# Side-chain swaps in a nanobody against a UspA domain protein

The surface this nanobody covered in the models centered on a helix bearing acidic side chains and two neighboring methionines. To one side lay a strand carrying a lysine and a histidine, and to the other a short loop near a glutamate and a tyrosine. The target was a UspA domain-containing protein from Chloroflexota.

Target sequence: MSERILIPLDGSRSSEAAIYQVMNLLCDIKPTETTEIVLLEVIKPLVKHIPVEGGVVDISGEEDELEMMKDNACQYLKETTGKLKLMGVGVSCEVIVSQNGESTADTIIRAEKELNGNLVVMSLPEKHGLKHWTAHHMAETVLDKGSVPVIMVSAHN

Starting nanobody: QVQLVESGGGLVQAGGSLRLSCAASGSITRIFRMGWYRQAPGKQRELVAAINIGGRTRYADSVKGRFTISRDNAKNTVYLQMNSLKPGDTAVYYCNLIASRDGDPEDYWGQGTQVTVSS

Structure prediction before any mutation:
């Protein structure tokens, strides 16, 4: 049986704390030959806010902008996999685009099934306030509505 | 806060050249794309040129071969070299940035710089 650990990332240093926690775990418990780490990034289609006379017009981003965002995420994830390849485990990256009406949490939950994930490791910012509360709520949603365990780690702990 | 400061506009004779620049500053985590839009009086704002962080460029058909977009990653600055200018290029030129600070990517806009091409 393969073990697949999903690590959602968003390019921030706080989200990357989950990588270090997984590295610590793998040093302690020696992974199996089939242990794989999947770094994933959720991409939400852009809504552009175009200034006009008398206000702002909101329009959907163009298809080339979506492709640009996917390419950026792919590049970020590939650069980040280098941090894990030194551990001797399989590492892959996945870019997942949110569907209509999906939150980031819903998209991660969908990815659990599509990627055959066994564990999600997510990071919480240490600061109190809106960003911490939002990240905590997202992780709780993934745990509550998802199908796999979730480990939540504090950034810089 | 993200700030975009454009410069380089002005009045120029048809056939002339101008170089626009736009510097992005502030708390930015990731830049995805920088670009230029323009808006002539009574018209909608339209894309002129864009450059992705990976270097891929896109141009409006009306400016291909005349305009060149480039970027200085170290300075978070984008440039638009505008050659063989025509009176139809007269517009306010706006810098556009697609970037994230601490969440989902958003677009950001400069205040604009006027380009006027006289006959």
């Amino acid at each position: 049986m393969s073990e697949r650990i999903l690590i959602p990332l968003d390019g921030s240093r706080s989200s990357e704390a989950a990588i270090y926690q997984v590295m610590n775990l793998l040093c302690d418990i020696k992974p199996t030959e089939t242990t794989e780490i999947v770094l994933l990034e959720v991409i939400k289609p852009l809504v552009k806010h175009i200034p006009v006379e008398g206000g702002v017009v909101d329009i959907s981003g163009e298809e080339d902008e979506l492709e640009m965002m996917k390419d950026n995420a792919c590049q970020y994830l590939k650069e980040t996999t280098g941090k894990l390849k030194l551990m001797g485990v399989g590492v892959s990256c996945e870019v997942i685009v949110s569907q209509n009406g999906e939150s980031t949490a819903d998209t991660i939950i969908r990815a659990e099934k599509e990627l055959n994930g066994n564990l999600v490791v997510m990071s919480l910012p240490e600061k109190h306030g809106l960003k911490h509360w939002t990240a905590h709520h997202m992780a709780e949603t993934v745990l509550d509505k998802g199908s796999v365990p979730v480990i939540m780690v504090s950034a810089h702990n | 806060q993200v700030q975009l400061v454009e410069s380089g506009g002005g009045l120029v004779q048809a056939g002339g050249s101008l170089r626009l620049s736009c510097a992005a500053s502030g708390s930015i985590t990731r830049i995805f794309r920088m670009g230029w839009y323009r808006q002539a009086p009574g018209k909608q704002r339209e894309l002129v040129a864009a450059i992705n962080i990976g270097g891929r460029t896109r141009y409006a058909d009306s400016v291909k071969g005349r305009f060149t977009i480039s970027r200085d990653n170290a300075k978070n600055t984008v440039y638009l070299q505008m050659n063989s200018l025509k009176p139809g290029d007269t517009a306010v030129y706006y810098c556009n940035l697609i970037a994230s600070r601490d969440g989902d990517p958003e677009d950001y806009w400069g205040q604009g710089t006027q380009v006027t091409v006289s006959s």

All structures and binding effects here came from computation, and none was measured. Each variant was built from the best design so far, called the parent, and compared with it. Every swap was in the nanobody, whose residues are numbered sequentially along the chain, without an antibody numbering scheme.

1. Arg33Ala + Asp104Gln sharply reduced predicted binding. In the parent, Arg33 in CDR1 formed a salt bridge with target Asp64 and lay against Met68, while Asp104 in CDR3 paired with target Lys44. Neither replacement carried a charge, and alanine offered little surface to the methionine. The model could not place the variant reliably, and either loss may have been responsible.

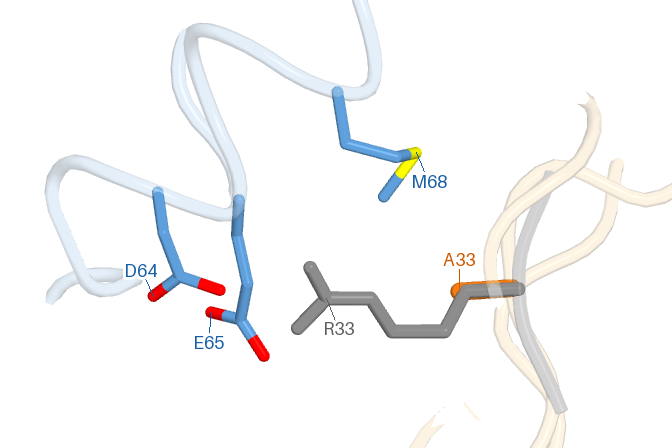
Arg33Ala laid onto the parent's pose near target Asp64, Glu65 and Met68, with the old side chain gray, the new one orange and target residues blue. Dashes in these pictures mark polar contacts in a single prediction; only those that persist from model to model count as bonds in the text.

2. With Arg58Gly + Asp102Val, the nanobody was less likely to bind, by the model. Arg58 in CDR2 had formed a salt bridge with target Asp64, and Asp102 in CDR3 one with target Lys131. The variant took a different pose, in which Gly58 grazed target Val57 and Ile59, and Val102 touched Asp10 and made a backbone hydrogen bond to it. Removing charge pairs at distant points may have loosened the original orientation.

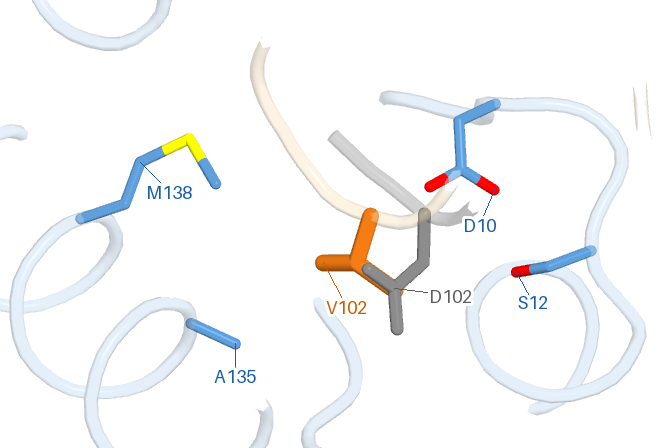
Asp102Val, with the old binder laid onto the new pose, near target Asp10, Ser12, Ala135 and Met138.

3. Asn96Leu + Asp107Lys, both in CDR3, reduced predicted binding. Asp107 had paired with target Lys48 and hydrogen-bonded to the backbone of His49, whereas Asn96 only brushed Lys48. In a shifted pose, Lys107 paired with target Glu62, which Leu96 also grazed. CDR2 gained contacts along the helix, but Ile98 left target Leu46 and Glu65, and Asp104 left Lys44. Repulsion between the new lysine and target Lys48 could explain the move.

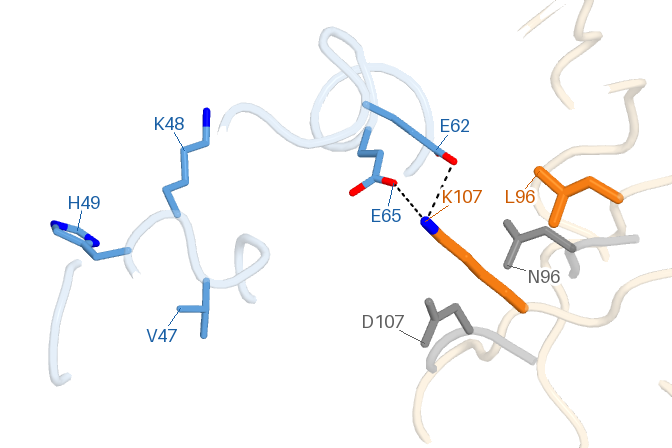
Asp107Lys and Asn96Leu near target Val47, Lys48, His49, Glu62 and Glu65.

4. Predicted binding fell steeply with Arg33Asn + Asn52Val, and no dependable pose emerged. Arg33 and CDR2's Asn52 had both rested against target Met68. A short, neutral asparagine at 33 could not reproduce the salt bridge to target Asp64 and probably covered less of the methionine, while valine put a branched side chain at 52. Their effects could not be separated.

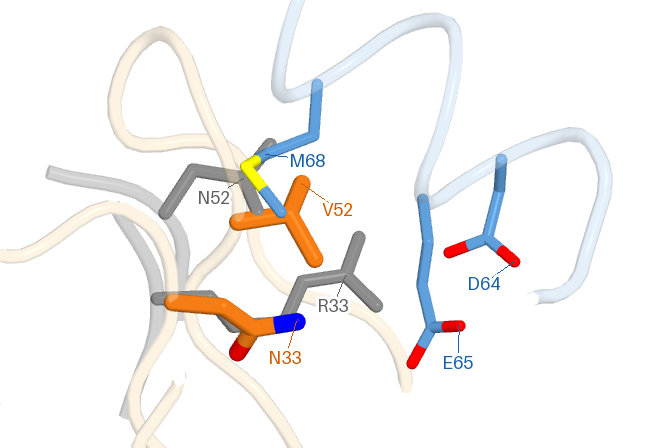
Arg33Asn and Asn52Val laid onto the parent's pose near target Asp64, Glu65 and Met68.

5. Arg30Asp + Arg56His made binding far less likely, by the model. Arg30 in CDR1 had paired with target Glu41, hydrogen-bonded to Asn72 and the backbone of Asp10, and leaned on Tyr76. Aspartate was too short for that network and carried the same charge as Glu41. In CDR2, a mostly neutral histidine was also a poor substitute for Arg56's salt bridge to target Asp71. The variant's placement was uncertain.

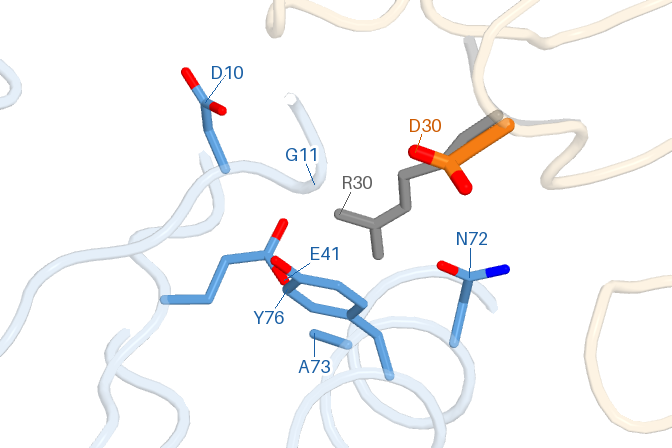
Arg30Asp laid onto the parent's pose near target Asp10, Gly11, Glu41, Asn72, Ala73 and Tyr76.

6. For Phe32Ile + Arg33Trp, predicted binding was greatly reduced, with no trustworthy pose. Phe32 in CDR1 had covered target Met68, Met69 and Asn72, beside Arg33's contacts with Asp64 and Met68. Both new residues were hydrophobic, so shape may have been the difficulty: isoleucine lacked the flat ring, and tryptophan may have been too bulky against the helix.

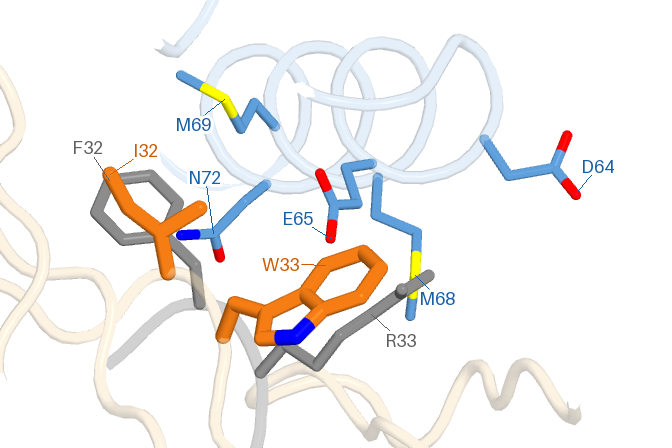
Arg33Trp and Phe32Ile near target Asp64, Glu65, Met68, Met69 and Asn72.

7. Arg30His + Phe32His also brought a large drop in predicted binding. Histidine at 30 lacked the reach and dependable charge with which arginine engaged target Glu41. At 32 it kept a ring, but a smaller, more polar one, probably less suited to target Met68 and Met69. The model settled on no reliable arrangement to test either explanation.

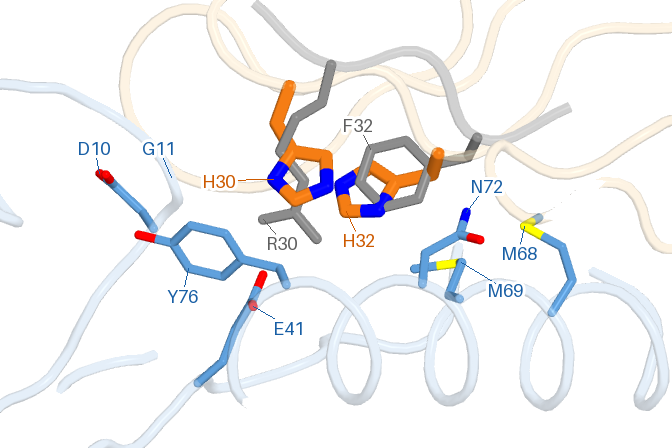
Arg30His and Phe32His near target Asp10, Gly11, Glu41, Met68, Met69, Asn72 and Tyr76.

8. By the model, Arg30Asn + Ile53Tyr was much less likely to bind. Asparagine could donate hydrogen bonds, but could not replace Arg30's salt bridge to target Glu41. Ile53 in CDR2 had only skimmed target Asn72, so it had little contact to lose, although a tyrosine might have crowded that spot. Again the pose was unresolved.

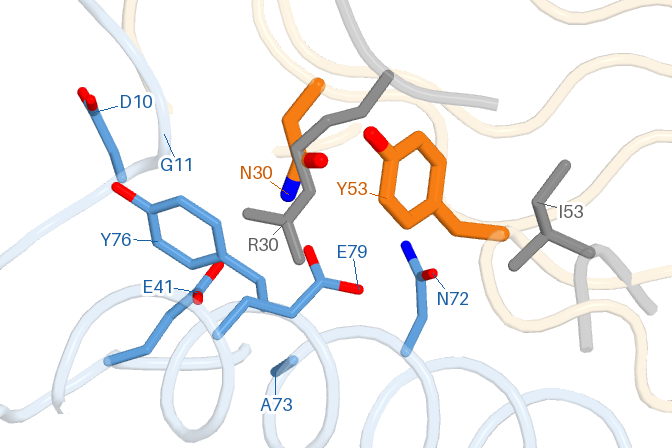
Arg30Asn and Ile53Tyr near target Asp10, Gly11, Glu41, Asn72, Ala73, Tyr76 and Glu79.

9. Ile53Thr + Arg58Lys improved predicted binding. Threonine's hydroxyl turned a glancing contact with target Asn72 into a hydrogen bond. Lys58 stayed against target Asp64, though without the salt bridge. Elsewhere, Arg33 gained a salt bridge to target Glu65 while coming close to the like-charged Lys48, and Phe32 and Ile98 lost touch with Met68. The new hydrogen bond plausibly helped, but neither swap was tested alone. Both were carried forward into the new parent.

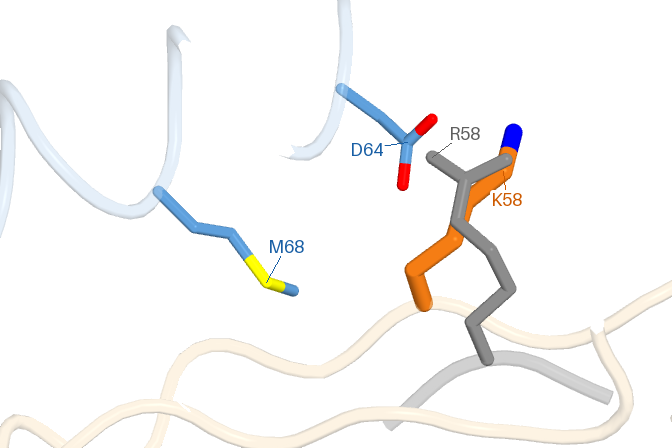
Arg58Lys near target Asp64 and Met68.

10. With Ile31Leu + Arg33Phe, both in CDR1, predicted binding improved. Leu31 kept the backbone hydrogen bond to target Asn72. Phe33 gave up the salt bridges to target Asp64 and Glu65, but spread across Leu46, Glu65, Met68 and Met69, and no longer held a positive charge near Lys48. Framework Tyr37 gained a hydrogen bond to target Lys48, Asp107 gained one to His49, and Lys58 paired with Asp64, while Thr53's hydrogen bond and some contacts of Arg56 and Ile98 lapsed. A medium-sized ring seemed to suit this largely hydrophobic patch, though Leu31 may have contributed. This variant became the parent.

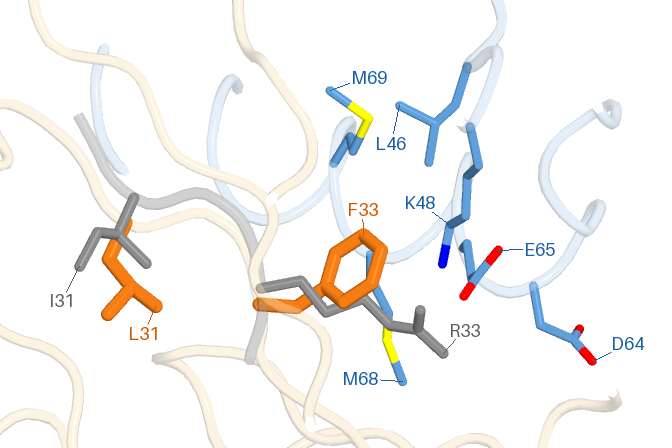
Arg33Phe and Ile31Leu near target Leu46, Lys48, Asp64, Glu65, Met68 and Met69.

11. Asn52Gly + Ile98Ala made the nanobody more likely to bind, by the model. Asn52 had touched target Met68 and hydrogen-bonded to Asp71, and Ile98 in CDR3 had rested on Leu46 and Met69. Their replacements only grazed Met68 and Leu46, respectively. Thr53 regained its hydrogen bond to target Asn72 and Arg56 met Glu67, while Asp107 lost a hydrogen bond to His49. The contacts did not clearly explain the gain, though less bulk may have let the loops settle against the helix. Both swaps were kept.

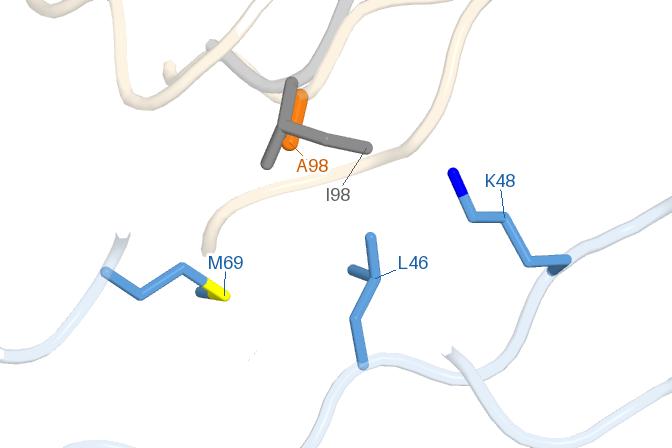
Ile98Ala near target Leu46, Lys48 and Met69.

12. Gly52Phe + Asn96Phe reduced predicted binding heavily and left the model unsure of the pose. Gly52 had sat just within reach of target Met68, where a large ring may not have fitted. Asn96 by now hydrogen-bonded to target Lys48, which a phenylalanine side chain could not do. Crowding and the lost polar contact were both plausible causes.

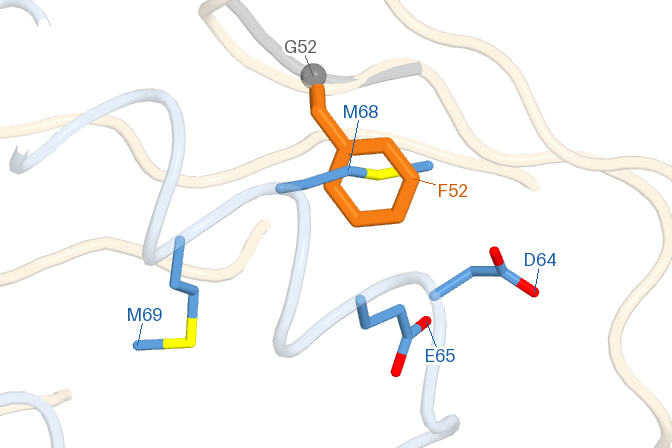
Gly52Phe laid onto the parent's pose near target Asp64, Glu65, Met68 and Met69.

13. A large loss of predicted binding followed Arg30Leu + Arg56Gln. Leucine might have lain against target Tyr76, but offered no polar group for Asp10, Glu41 or Asn72. Arg56 had stretched along target Glu67 and Met68 and paired with Asp71, and glutamine lacked the charge for that pairing. No credible pose was found.

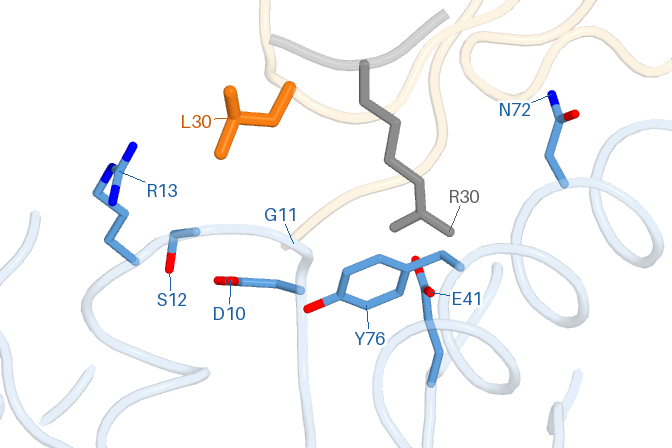
Arg30Leu near target Asp10, Gly11, Ser12, Arg13, Glu41, Asn72 and Tyr76.

14. Phe33Arg + Lys58His left the nanobody far less likely to bind, by the model. The restored Arg33 paired with target Glu65 and touched Met68, but missed Leu46 and Met69 and again sat near the positive Lys48. His58 held target Asp64 by a hydrogen bond in place of a salt bridge, and Tyr37 lost its hydrogen bond to target Glu65. The result fitted a preference for phenylalanine at 33, although the change at 58 could also have mattered.

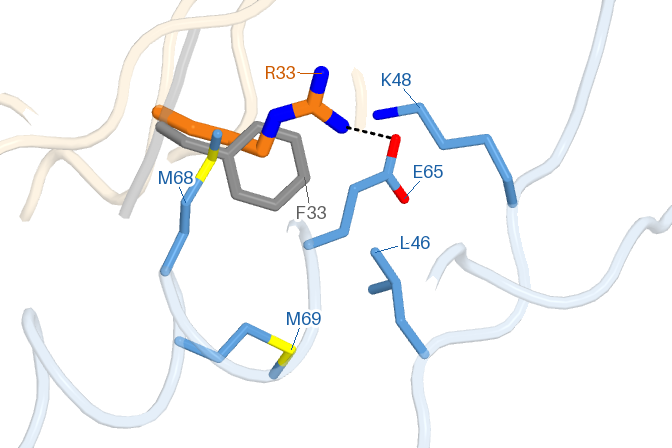
Phe33Arg near target Leu46, Lys48, Glu65, Met68 and Met69.

15. Predicted binding was strongly reduced by Arg30Tyr + Asn96Glu. Tyr30 exchanged arginine's whole network for a hydrogen bond to the backbone of target Gly11. Glu96 turned a hydrogen bond with target Lys48 into a salt bridge, but lay near the negative Glu65. Pro105 gained contact with target Lys44 and Leu46, while framework Tyr37 and Trp109 lost contact with Lys48, and Leu47 with Glu62. The new charge pair apparently could not offset these costs.

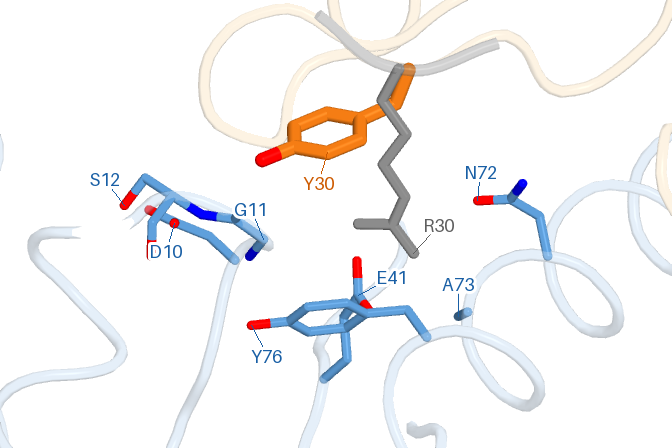
Arg30Tyr near target Asp10, Gly11, Ser12, Glu41, Asn72, Ala73 and Tyr76.

16. Leu31Thr + Phe33Ser cut predicted binding sharply. Thr31 preserved the backbone hydrogen bond to target Asn72, but of the patch Phe33 had covered, Ser33 reached only Met68. Tyr37 also lost contact with target Lys48 and Trp109 with Ile50, while Pro105 picked up Lys44. Leaving the hydrophobic patch largely uncovered was the likelier cause, though the swaps were not separated.

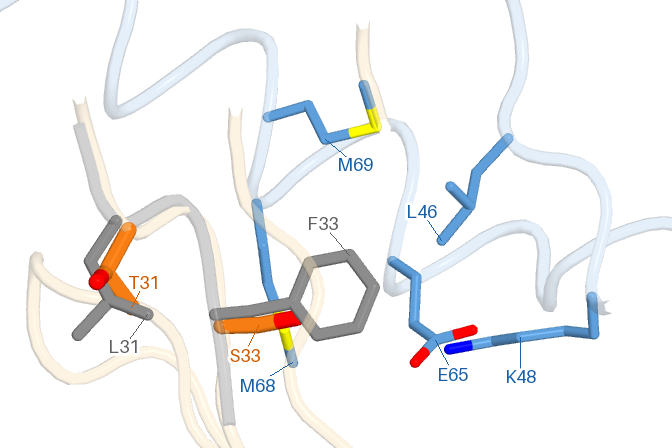
Phe33Ser and Leu31Thr near target Leu46, Lys48, Glu65, Met68 and Met69.

17. With Arg56Ile + Lys58Glu, binding was much less likely, by the model. The parent's CDR2 had paired Arg56 with target Asp71 and Lys58 with Asp64. The variant adopted another pose, with Ile56 against target Leu86 and Gly88, and Glu58 against Gly82 and Leu86. Removing one positive charge and reversing the other probably made the loop a poor match for the acidic stretch of helix.

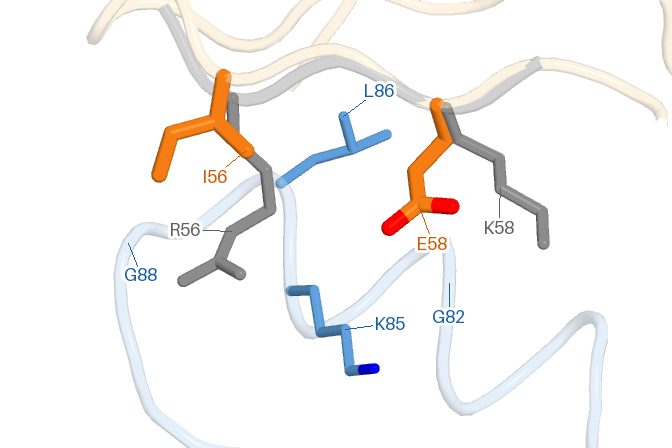
Arg56Ile and Lys58Glu, with the old binder laid onto the new pose, near target Gly82, Lys85, Leu86 and Gly88.

The best design was variant 11, carrying Ile31Leu + Arg33Phe + Asn52Gly + Ile53Thr + Arg58Lys + Ile98Ala. Its predicted binding was greatly improved over the start, and the model was confident in its interface.

Final nanobody: QVQLVESGGGLVQAGGSLRLSCAASGSITRLFFMGWYRQAPGKQRELVAAIGTGGRTKYADSVKGRFTISRDNAKNTVYLQMNSLKPGDTAVYYCNLAASRDGDPEDYWGQGTQVTVSS

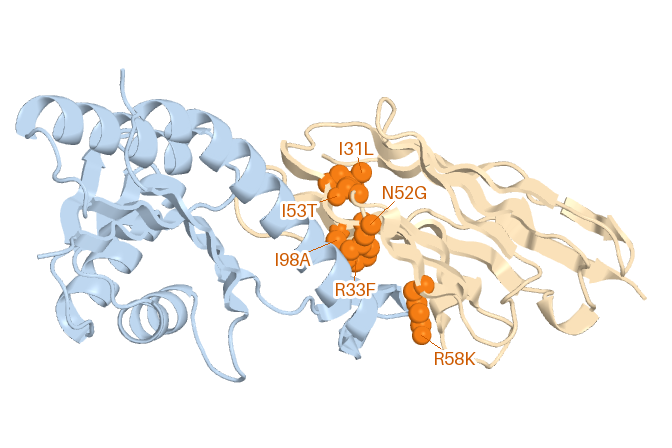
The whole final complex, with the target pale blue, the binder pale orange and the side chains that differ from the start as orange spheres.

Because swaps came in pairs, what this target wants has to be inferred from patterns. The predictions favored a hydrophobic center, with nanobody Phe33 over target Leu46, Met68 and Met69, and Phe32 beside it on Met69 and Asn72. Small residues at 52 and 98 went well with those rings. Around them, the predictions favored positive side chains facing the target's acids: Arg30 at Glu41, Arg56 at Asp71 and Lys58 at Asp64. Every variant that replaced Arg30 fared far worse, whatever its other swap.

Polar contacts completed the favored interface, with Thr53 and the backbone of Leu31 bonding to target Asn72, and Asn96 to Lys48. Nanobody Tyr37, Asp107 and Trp109 lined the target's strand from Lys48 to Pro51, and Asp102 met Lys131. The predictions argued against small residues or tryptophan at 33, a large ring at 52, positive charge near target Lys48, and the loss or reversal of the charges facing the acidic helix.